# Mutating a minibinder against a lipocalin-like domain-containing protein

The target is a lipocalin-like domain-containing protein from Hyphomicrobiales, or possibly one domain of it.

Target sequence: MATAEALLGTWKMISWTRELVATGAVTDAMGSDPVGYISYQPDGRMMALVLDRNRVKPVGSAPSPEEKIDLFDSMLAYAAAYTLEDDKVTHHVDAAWNPTWQIDLIRPYTLVGDRLVISGAPGHDPATGEAVIYRMEFRKV

Starting minibinder: SEEQRRRFREILARMEGIVDDLERGAIPASPAVSAEFNELYRELKLAHNRGEDVDKEVVRGLVRARAKFRRLMQ

All structures and binding effects here are predicted by computation, not measured in a laboratory.

(1) Q: Is the binder mutation p.Arg64Tyr positive, negative, or null for predicted affinity? A: Null, most likely. With either residue at this helix 3 position, the binder cannot be placed reliably on the target, so there are no contacts to compare. The starting design remains the current lead.

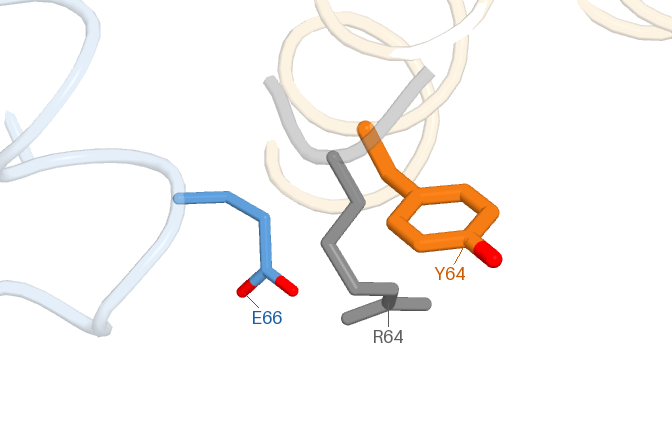
Binder mutation p.Arg64Tyr near target Glu66, with the old side chain gray, the new one orange and the target blue. Throughout, dashed lines are the polar contacts of just the one model drawn; the text goes by what most predictions agree on, which may be fewer bonds.

(2) Q: Is the modelled interaction likely to be reinforced by p.Asn49Trp, in helix 2? A: No, likely undermined. A small amide becomes a bulky ring, but neither version docks convincingly, so contacts cannot explain the loss.

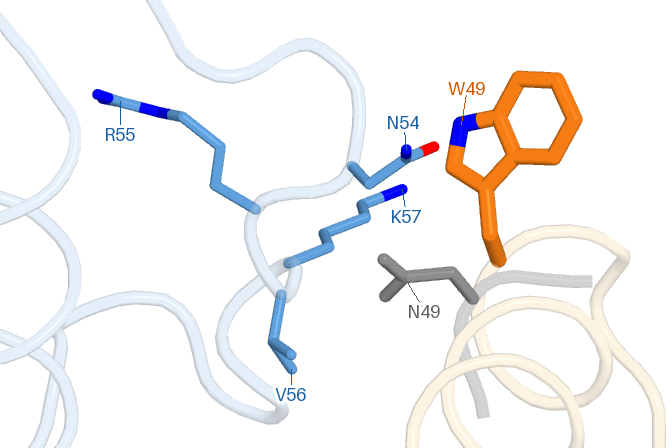
The p.Asn49Trp site with target Asn54, Arg55, Val56 and Lys57.

(3) Q: Is the p.Asn49Asp mutant predicted to improve on the current lead? A: No, it is a step backward. Aspartate keeps asparagine's shape and adds a negative charge. That charge may be unwelcome, though the binder's placement is still uncertain.

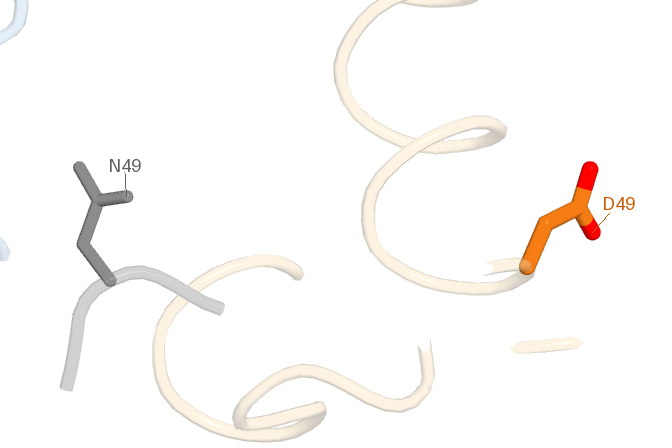
The p.Asn49Asp site, with the old binder overlaid on the new pose and no target residue near enough to draw.

(4) Q: How does p.Asn49Ile rate for predicted affinity? A: Negative, most likely. Isoleucine is similar in size, but its side chain cannot form hydrogen bonds. Without a dependable pose, this only suggests that the amide matters. The binder keeps Asn49.

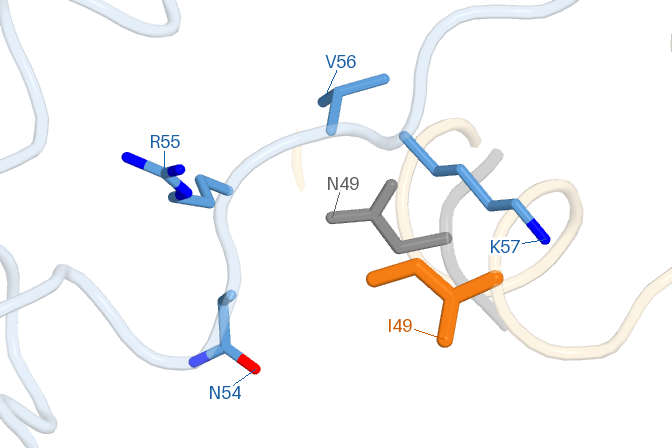
The p.Asn49Ile site with target Asn54 through Lys57.

(5) Q: Is p.Ala67Ile, in helix 3, expected to reinforce the interaction? A: Yes, it is likely reinforced. The binder now takes a well-defined position, with its Ile67 resting against target Glu66 and Ile69. The larger hydrophobic side chain probably provides an anchor that alanine is too short to offer. This mutant becomes the current lead.

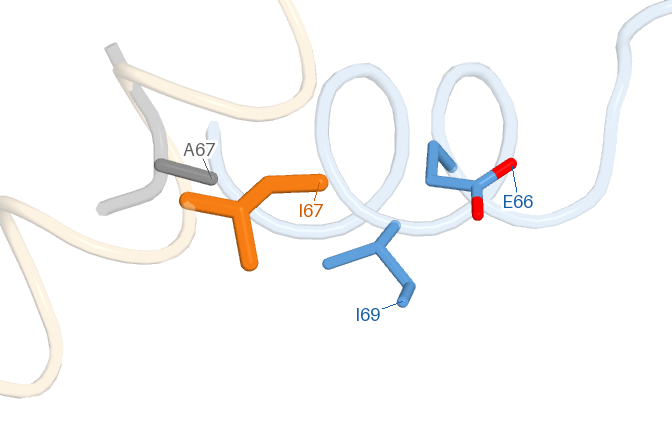
The p.Ala67Ile site with target Glu66 and Ile69.

(6) Q: Is p.Arg64Asn a predicted improvement on the current lead? A: No, a step backward. Binder Arg64 lies against target Glu66, and with asparagine the docking becomes uncertain. Reach or positive charge may help here. The neutral result for tyrosine came in a binder that had no settled pose to lose.

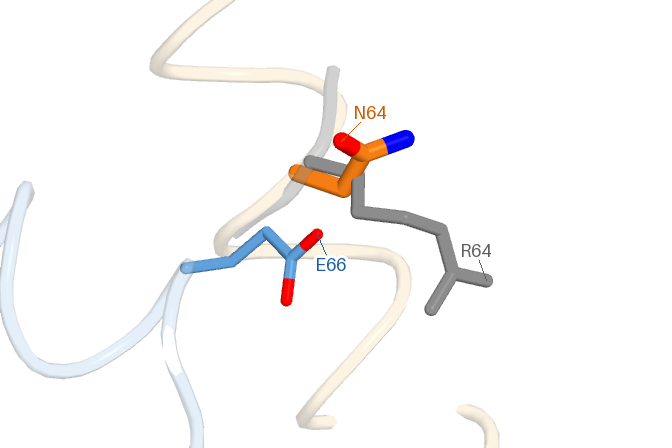
The p.Arg64Asn site with target Glu66.

(7) Q: Is p.Leu62Lys, in helix 3, positive, negative, or null for computed affinity? A: Strongly negative, most likely. Binder Leu62 only grazes target Val56, yet lysine leaves the complex without a clear arrangement. So slight a contact hardly explains the drop, and leucine may also support the binder's own helix packing.

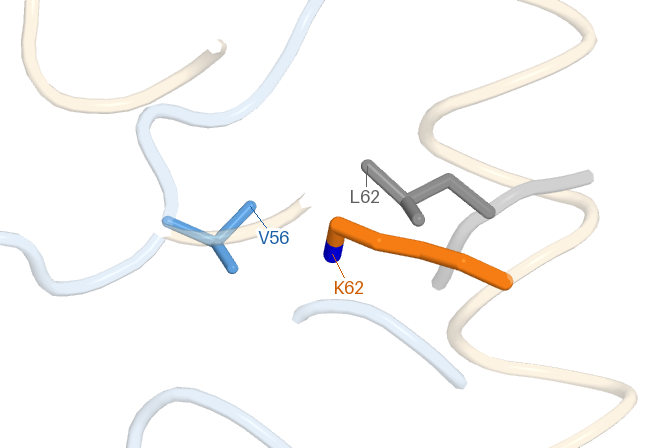
The p.Leu62Lys site with target Val56.

(8) Q: Does p.Val63His, in helix 3, reinforce the modelled interaction? A: No, it likely undermines it severely. Binder Val63 nestles among target Val56, Glu66 and Glu67, whereas the mutant finds no reliable fit. A larger, more polar ring probably cannot occupy that space.

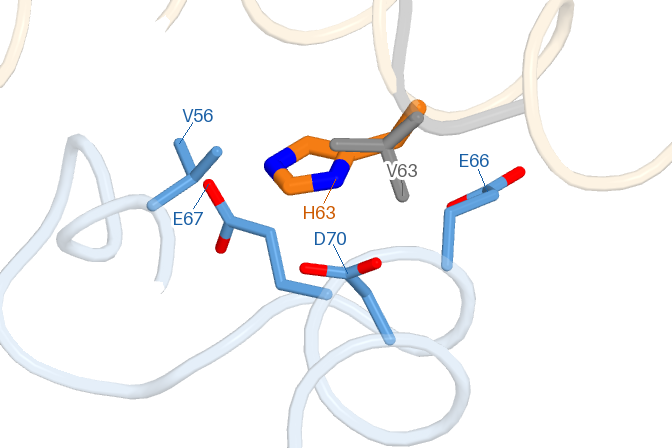
The p.Val63His site with target Val56, Glu66, Glu67 and Asp70.

(9) Q: Would you expect p.Ile67Asp to improve on the current lead? A: No, it is predicted to be a large step backward. The packing against target Glu66 and Ile69 is lost, along with the defined pose. Aspartate offers little nonpolar surface and probably repels the nearby glutamate.

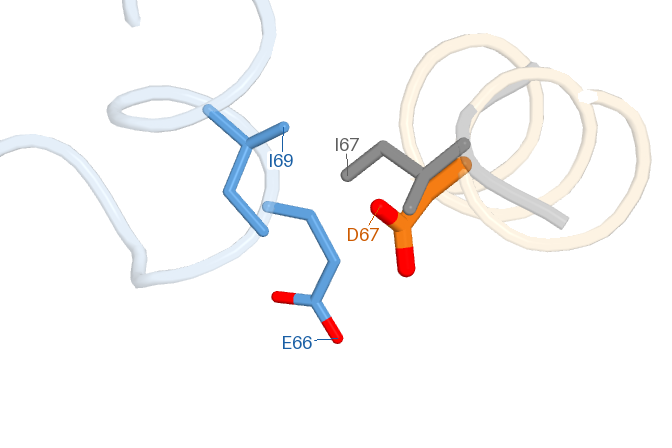
The p.Ile67Asp site with target Glu66 and Ile69.

(10) Q: How does p.Arg70Asp, in helix 3, rate for predicted affinity? A: Null, most likely. Binder Arg70 forms salt bridges with target Asp70 and Asp73, while aspartate makes no lasting contact. These bridges seem to add little, perhaps because water competes for the charges. The current lead stays.

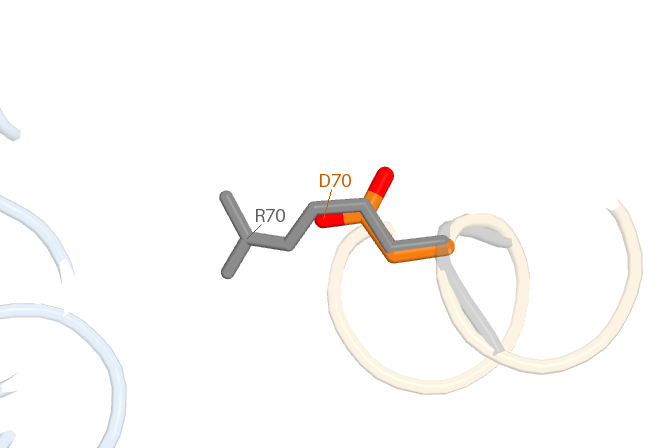
The p.Arg70Asp site, with the old binder overlaid on the new pose and no target residue near enough to draw.

(11) Q: Is the computed interaction reinforced by p.Met73Gln, near the end of helix 3? A: No, likely left as is. Both side chains lean on target Ala127. A salt bridge appears between binder Arg60 and target Glu67 without evident benefit, and the mutation is not kept.

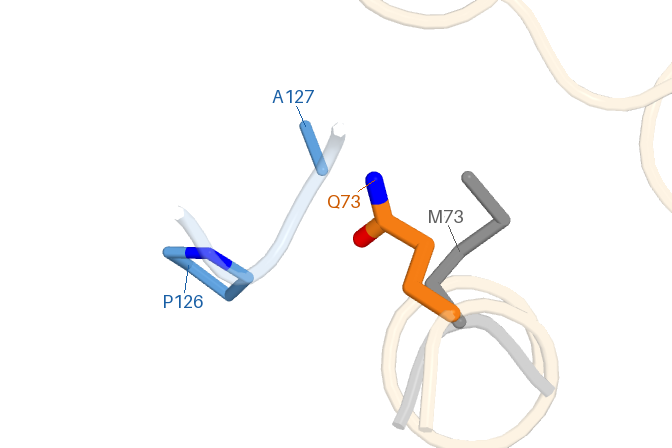
The p.Met73Gln site with target Pro126 and Ala127.

(12) Q: Is p.Lys45Ser, in helix 2, predicted to improve on the current lead? A: Yes, by a wide margin. Binder Lys45 forms a salt bridge with target Asp52 and presses against Asn54 and Val56, whereas serine only brushes those last two residues. Elsewhere, binder Tyr41 gains a hydrogen bond to the target Asn54 backbone as binder Asn49 loses its own. Binder Leu62 settles onto target Val56, and binder Arg66 pairs with target Asp52. The long lysine may have been keeping its neighbors from a better fit. This mutant, which retains Ile67, becomes the current lead.

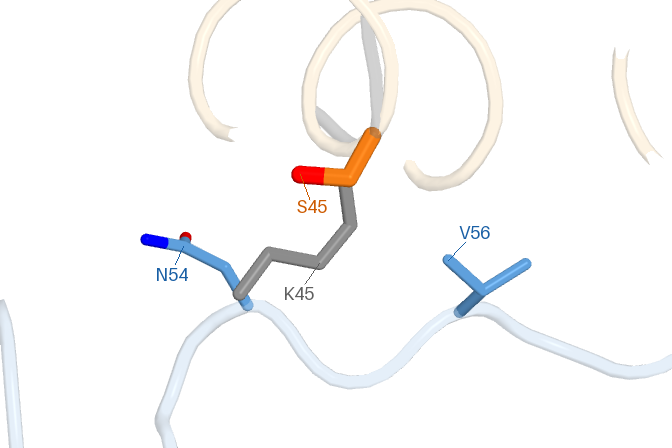
The p.Lys45Ser site with target Asn54 and Val56, the old binder overlaid on the new pose.

(13) Q: Is p.Arg70Tyr positive, negative, or null for predicted affinity? A: Negative, most likely. In the current lead, binder Arg70 rests on target Asp73. Tyrosine keeps that contact, reaches target Ser74 and hydrogen-bonds to the target Gly31 backbone. Hydrogen bonds also appear from binder Ser45 to the target Asn54 backbone, and from the binder Met73 backbone to target Arg18. These gains leave the decline unexplained.

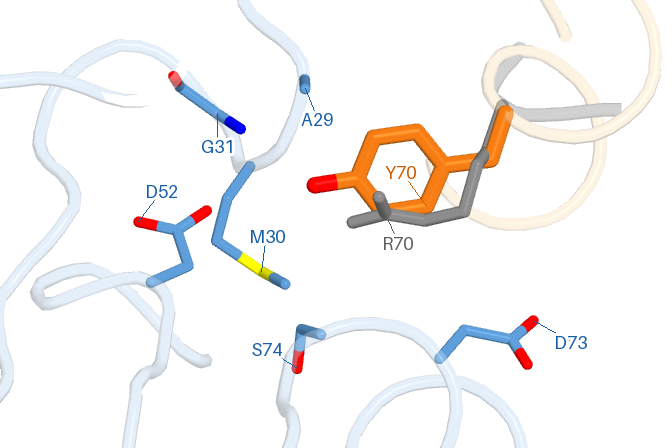
The p.Arg70Tyr site with target residues including Gly31, Asp73 and Ser74.

(14) Q: Is p.Ile67Arg expected to reinforce the interaction? A: No, it is likely undermined. Binder Ile67 now sits against target Glu66, Ile69 and Asp70. Arginine still meets Ile69 and forms a salt bridge with Glu66, but loses Asp70. Compact nonpolar packing seems worth more here than a complementary charge.

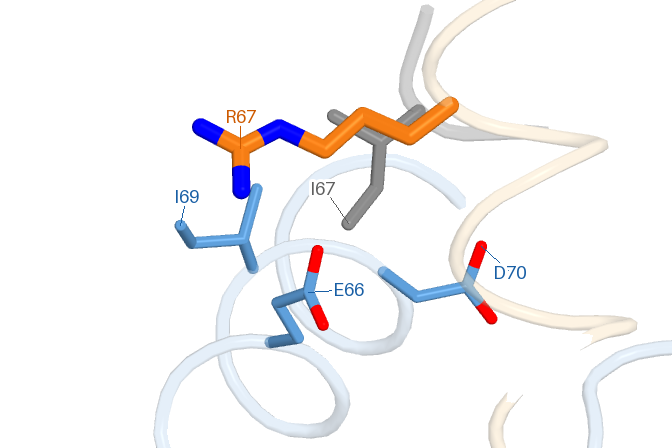
The p.Ile67Arg site with target Glu66, Ile69 and Asp70.

(15) Q: Is p.Tyr41Trp, in helix 2, a predicted improvement on the current lead? A: No, roughly equal. Both rings hydrogen-bond to the target Asn54 backbone and touch Val56, though tryptophan gives up the packing against Asn54. Binder Ser45 gains a hydrogen bond to that backbone, while binder Leu62 loses its packing with target Val56. The changes may cancel, and the current lead stays.

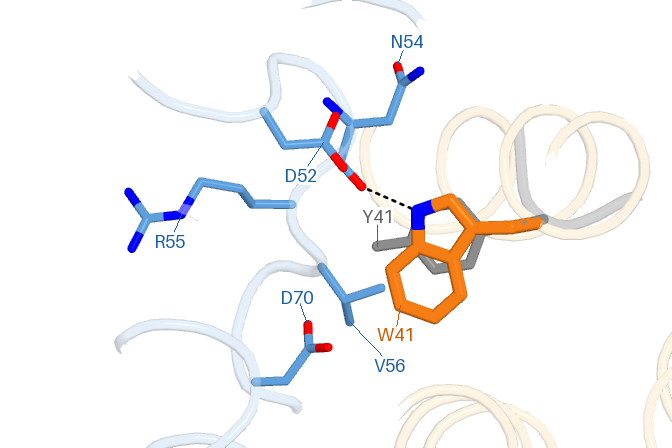
The p.Tyr41Trp site with target residues including Asn54 and Val56.

(16) Q: How does p.Asn49Glu rate for computed affinity? A: Strongly negative, most likely. Binder Asn49 hydrogen-bonds to the backbone of target Arg55 and Lys57. It also lies against Lys57 and bonds to it through its own backbone. Glutamate holds no persistent contact. Asparagine's short amide can both donate and accept hydrogen bonds, which may explain why tryptophan, aspartate and isoleucine also fall short.

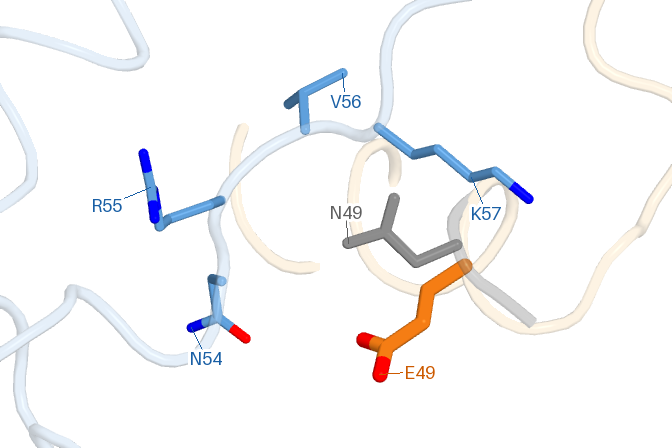
The p.Asn49Glu site with target Asn54 through Lys57.

(17) Q: Does p.Arg42Lys, in helix 2, reinforce the modelled interaction? A: No, it is likely left as is. Binder Arg42 only skims target Ser32 and Asn54, and lysine skims Asn54 alone. Keeping the charge at such a light contact probably changes little. The mutation is not kept.

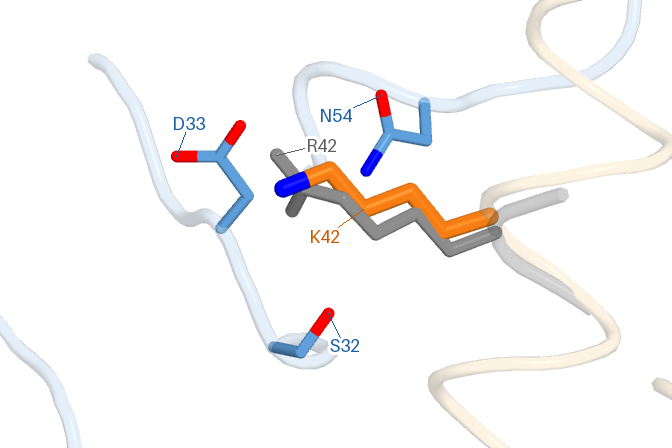
The p.Arg42Lys site with target Ser32, Asp33 and Asn54.

(18) Q: Is the p.Val63Ile mutant predicted to improve on the current lead? A: No, it is a step backward. Isoleucine retains valine's contacts with target Val56, Glu66 and Glu67 and adds Asp70. Together with the histidine result, this suggests a tight site that even an extra methyl group crowds.

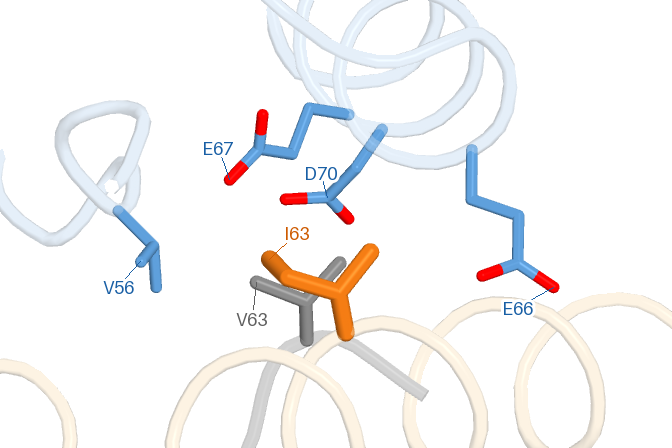
The p.Val63Ile site with target Val56, Glu66, Glu67 and Asp70.

(19) Q: Is p.Tyr41Thr positive, negative, or null for predicted affinity? A: Positive, most likely. Threonine gives up tyrosine's hydrogen bond and its packing with target Asn54 and Val56, keeping only a faint touch on Asn54. Binder Arg42 and Ser45 now close onto target Asn54 and binder Pro31 meets target Ala25, although binder Asn49 stops leaning on target Lys57. Since tryptophan makes no difference, removing the ring may be what lets helix 2 seat better. This mutant becomes the current lead.

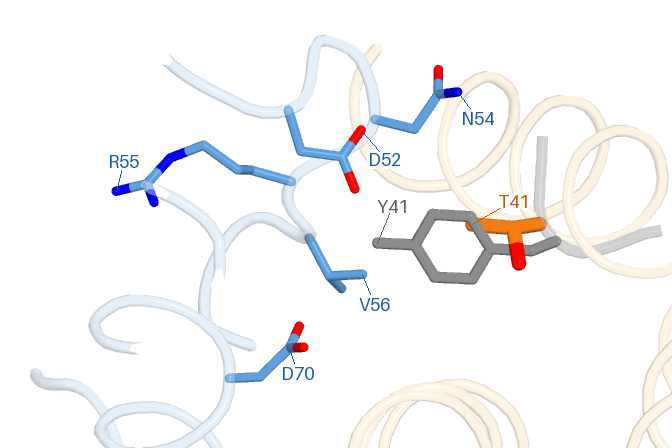
The p.Tyr41Thr site with target residues including Asn54 and Val56.

The best design of the series is p.Tyr41Thr + p.Lys45Ser + p.Ala67Ile. It ranks far above the start in the predictions and has a confidently modelled interface.

Final sequence: SEEQRRRFREILARMEGIVDDLERGAIPASPAVSAEFNELTRELSLAHNRGEDVDKEVVRGLVRARIKFRRLMQ

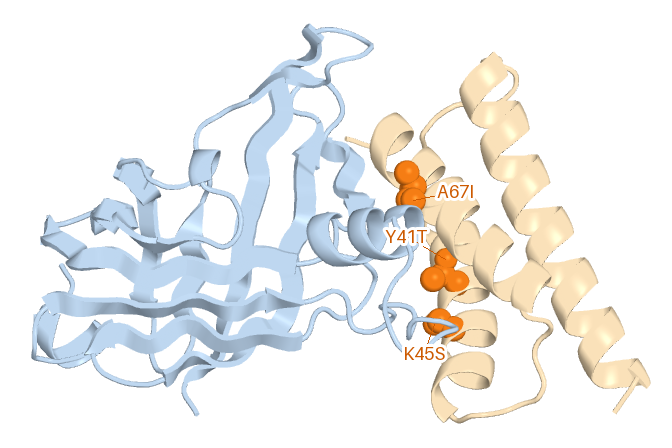
The whole final complex, with the target pale blue, the binder pale orange and the side chains that differ from the start as orange spheres.

The predictions favor a binder that lays nonpolar side chains from helix 3 against target Val56 and the target helix bearing Glu66, Glu67, Ile69 and Asp70. That means isoleucine at binder position 67, valine rather than something larger at 63, and leucine at 62. Around them, binder Arg64 pairs with target Glu66 and is preferred over asparagine. Binder Arg66 pairs with target Asp52 and Asp70, though no mutant tests its value. The salt bridges of binder Arg70 appear dispensable.

On helix 2, the predictions favor asparagine at 49, bonding to the backbone of the target loop at Arg55 and Lys57, with the untested binder His48 also bonding to the Lys57 backbone. Small polar residues suit binder positions 41 and 45, probably because they let the helix fit against target Asn54. The predictions disfavor lysine at binder positions 45 and 62, either charge at 67, extra bulk at 63, tyrosine at 70 and every replacement tried for Asn49.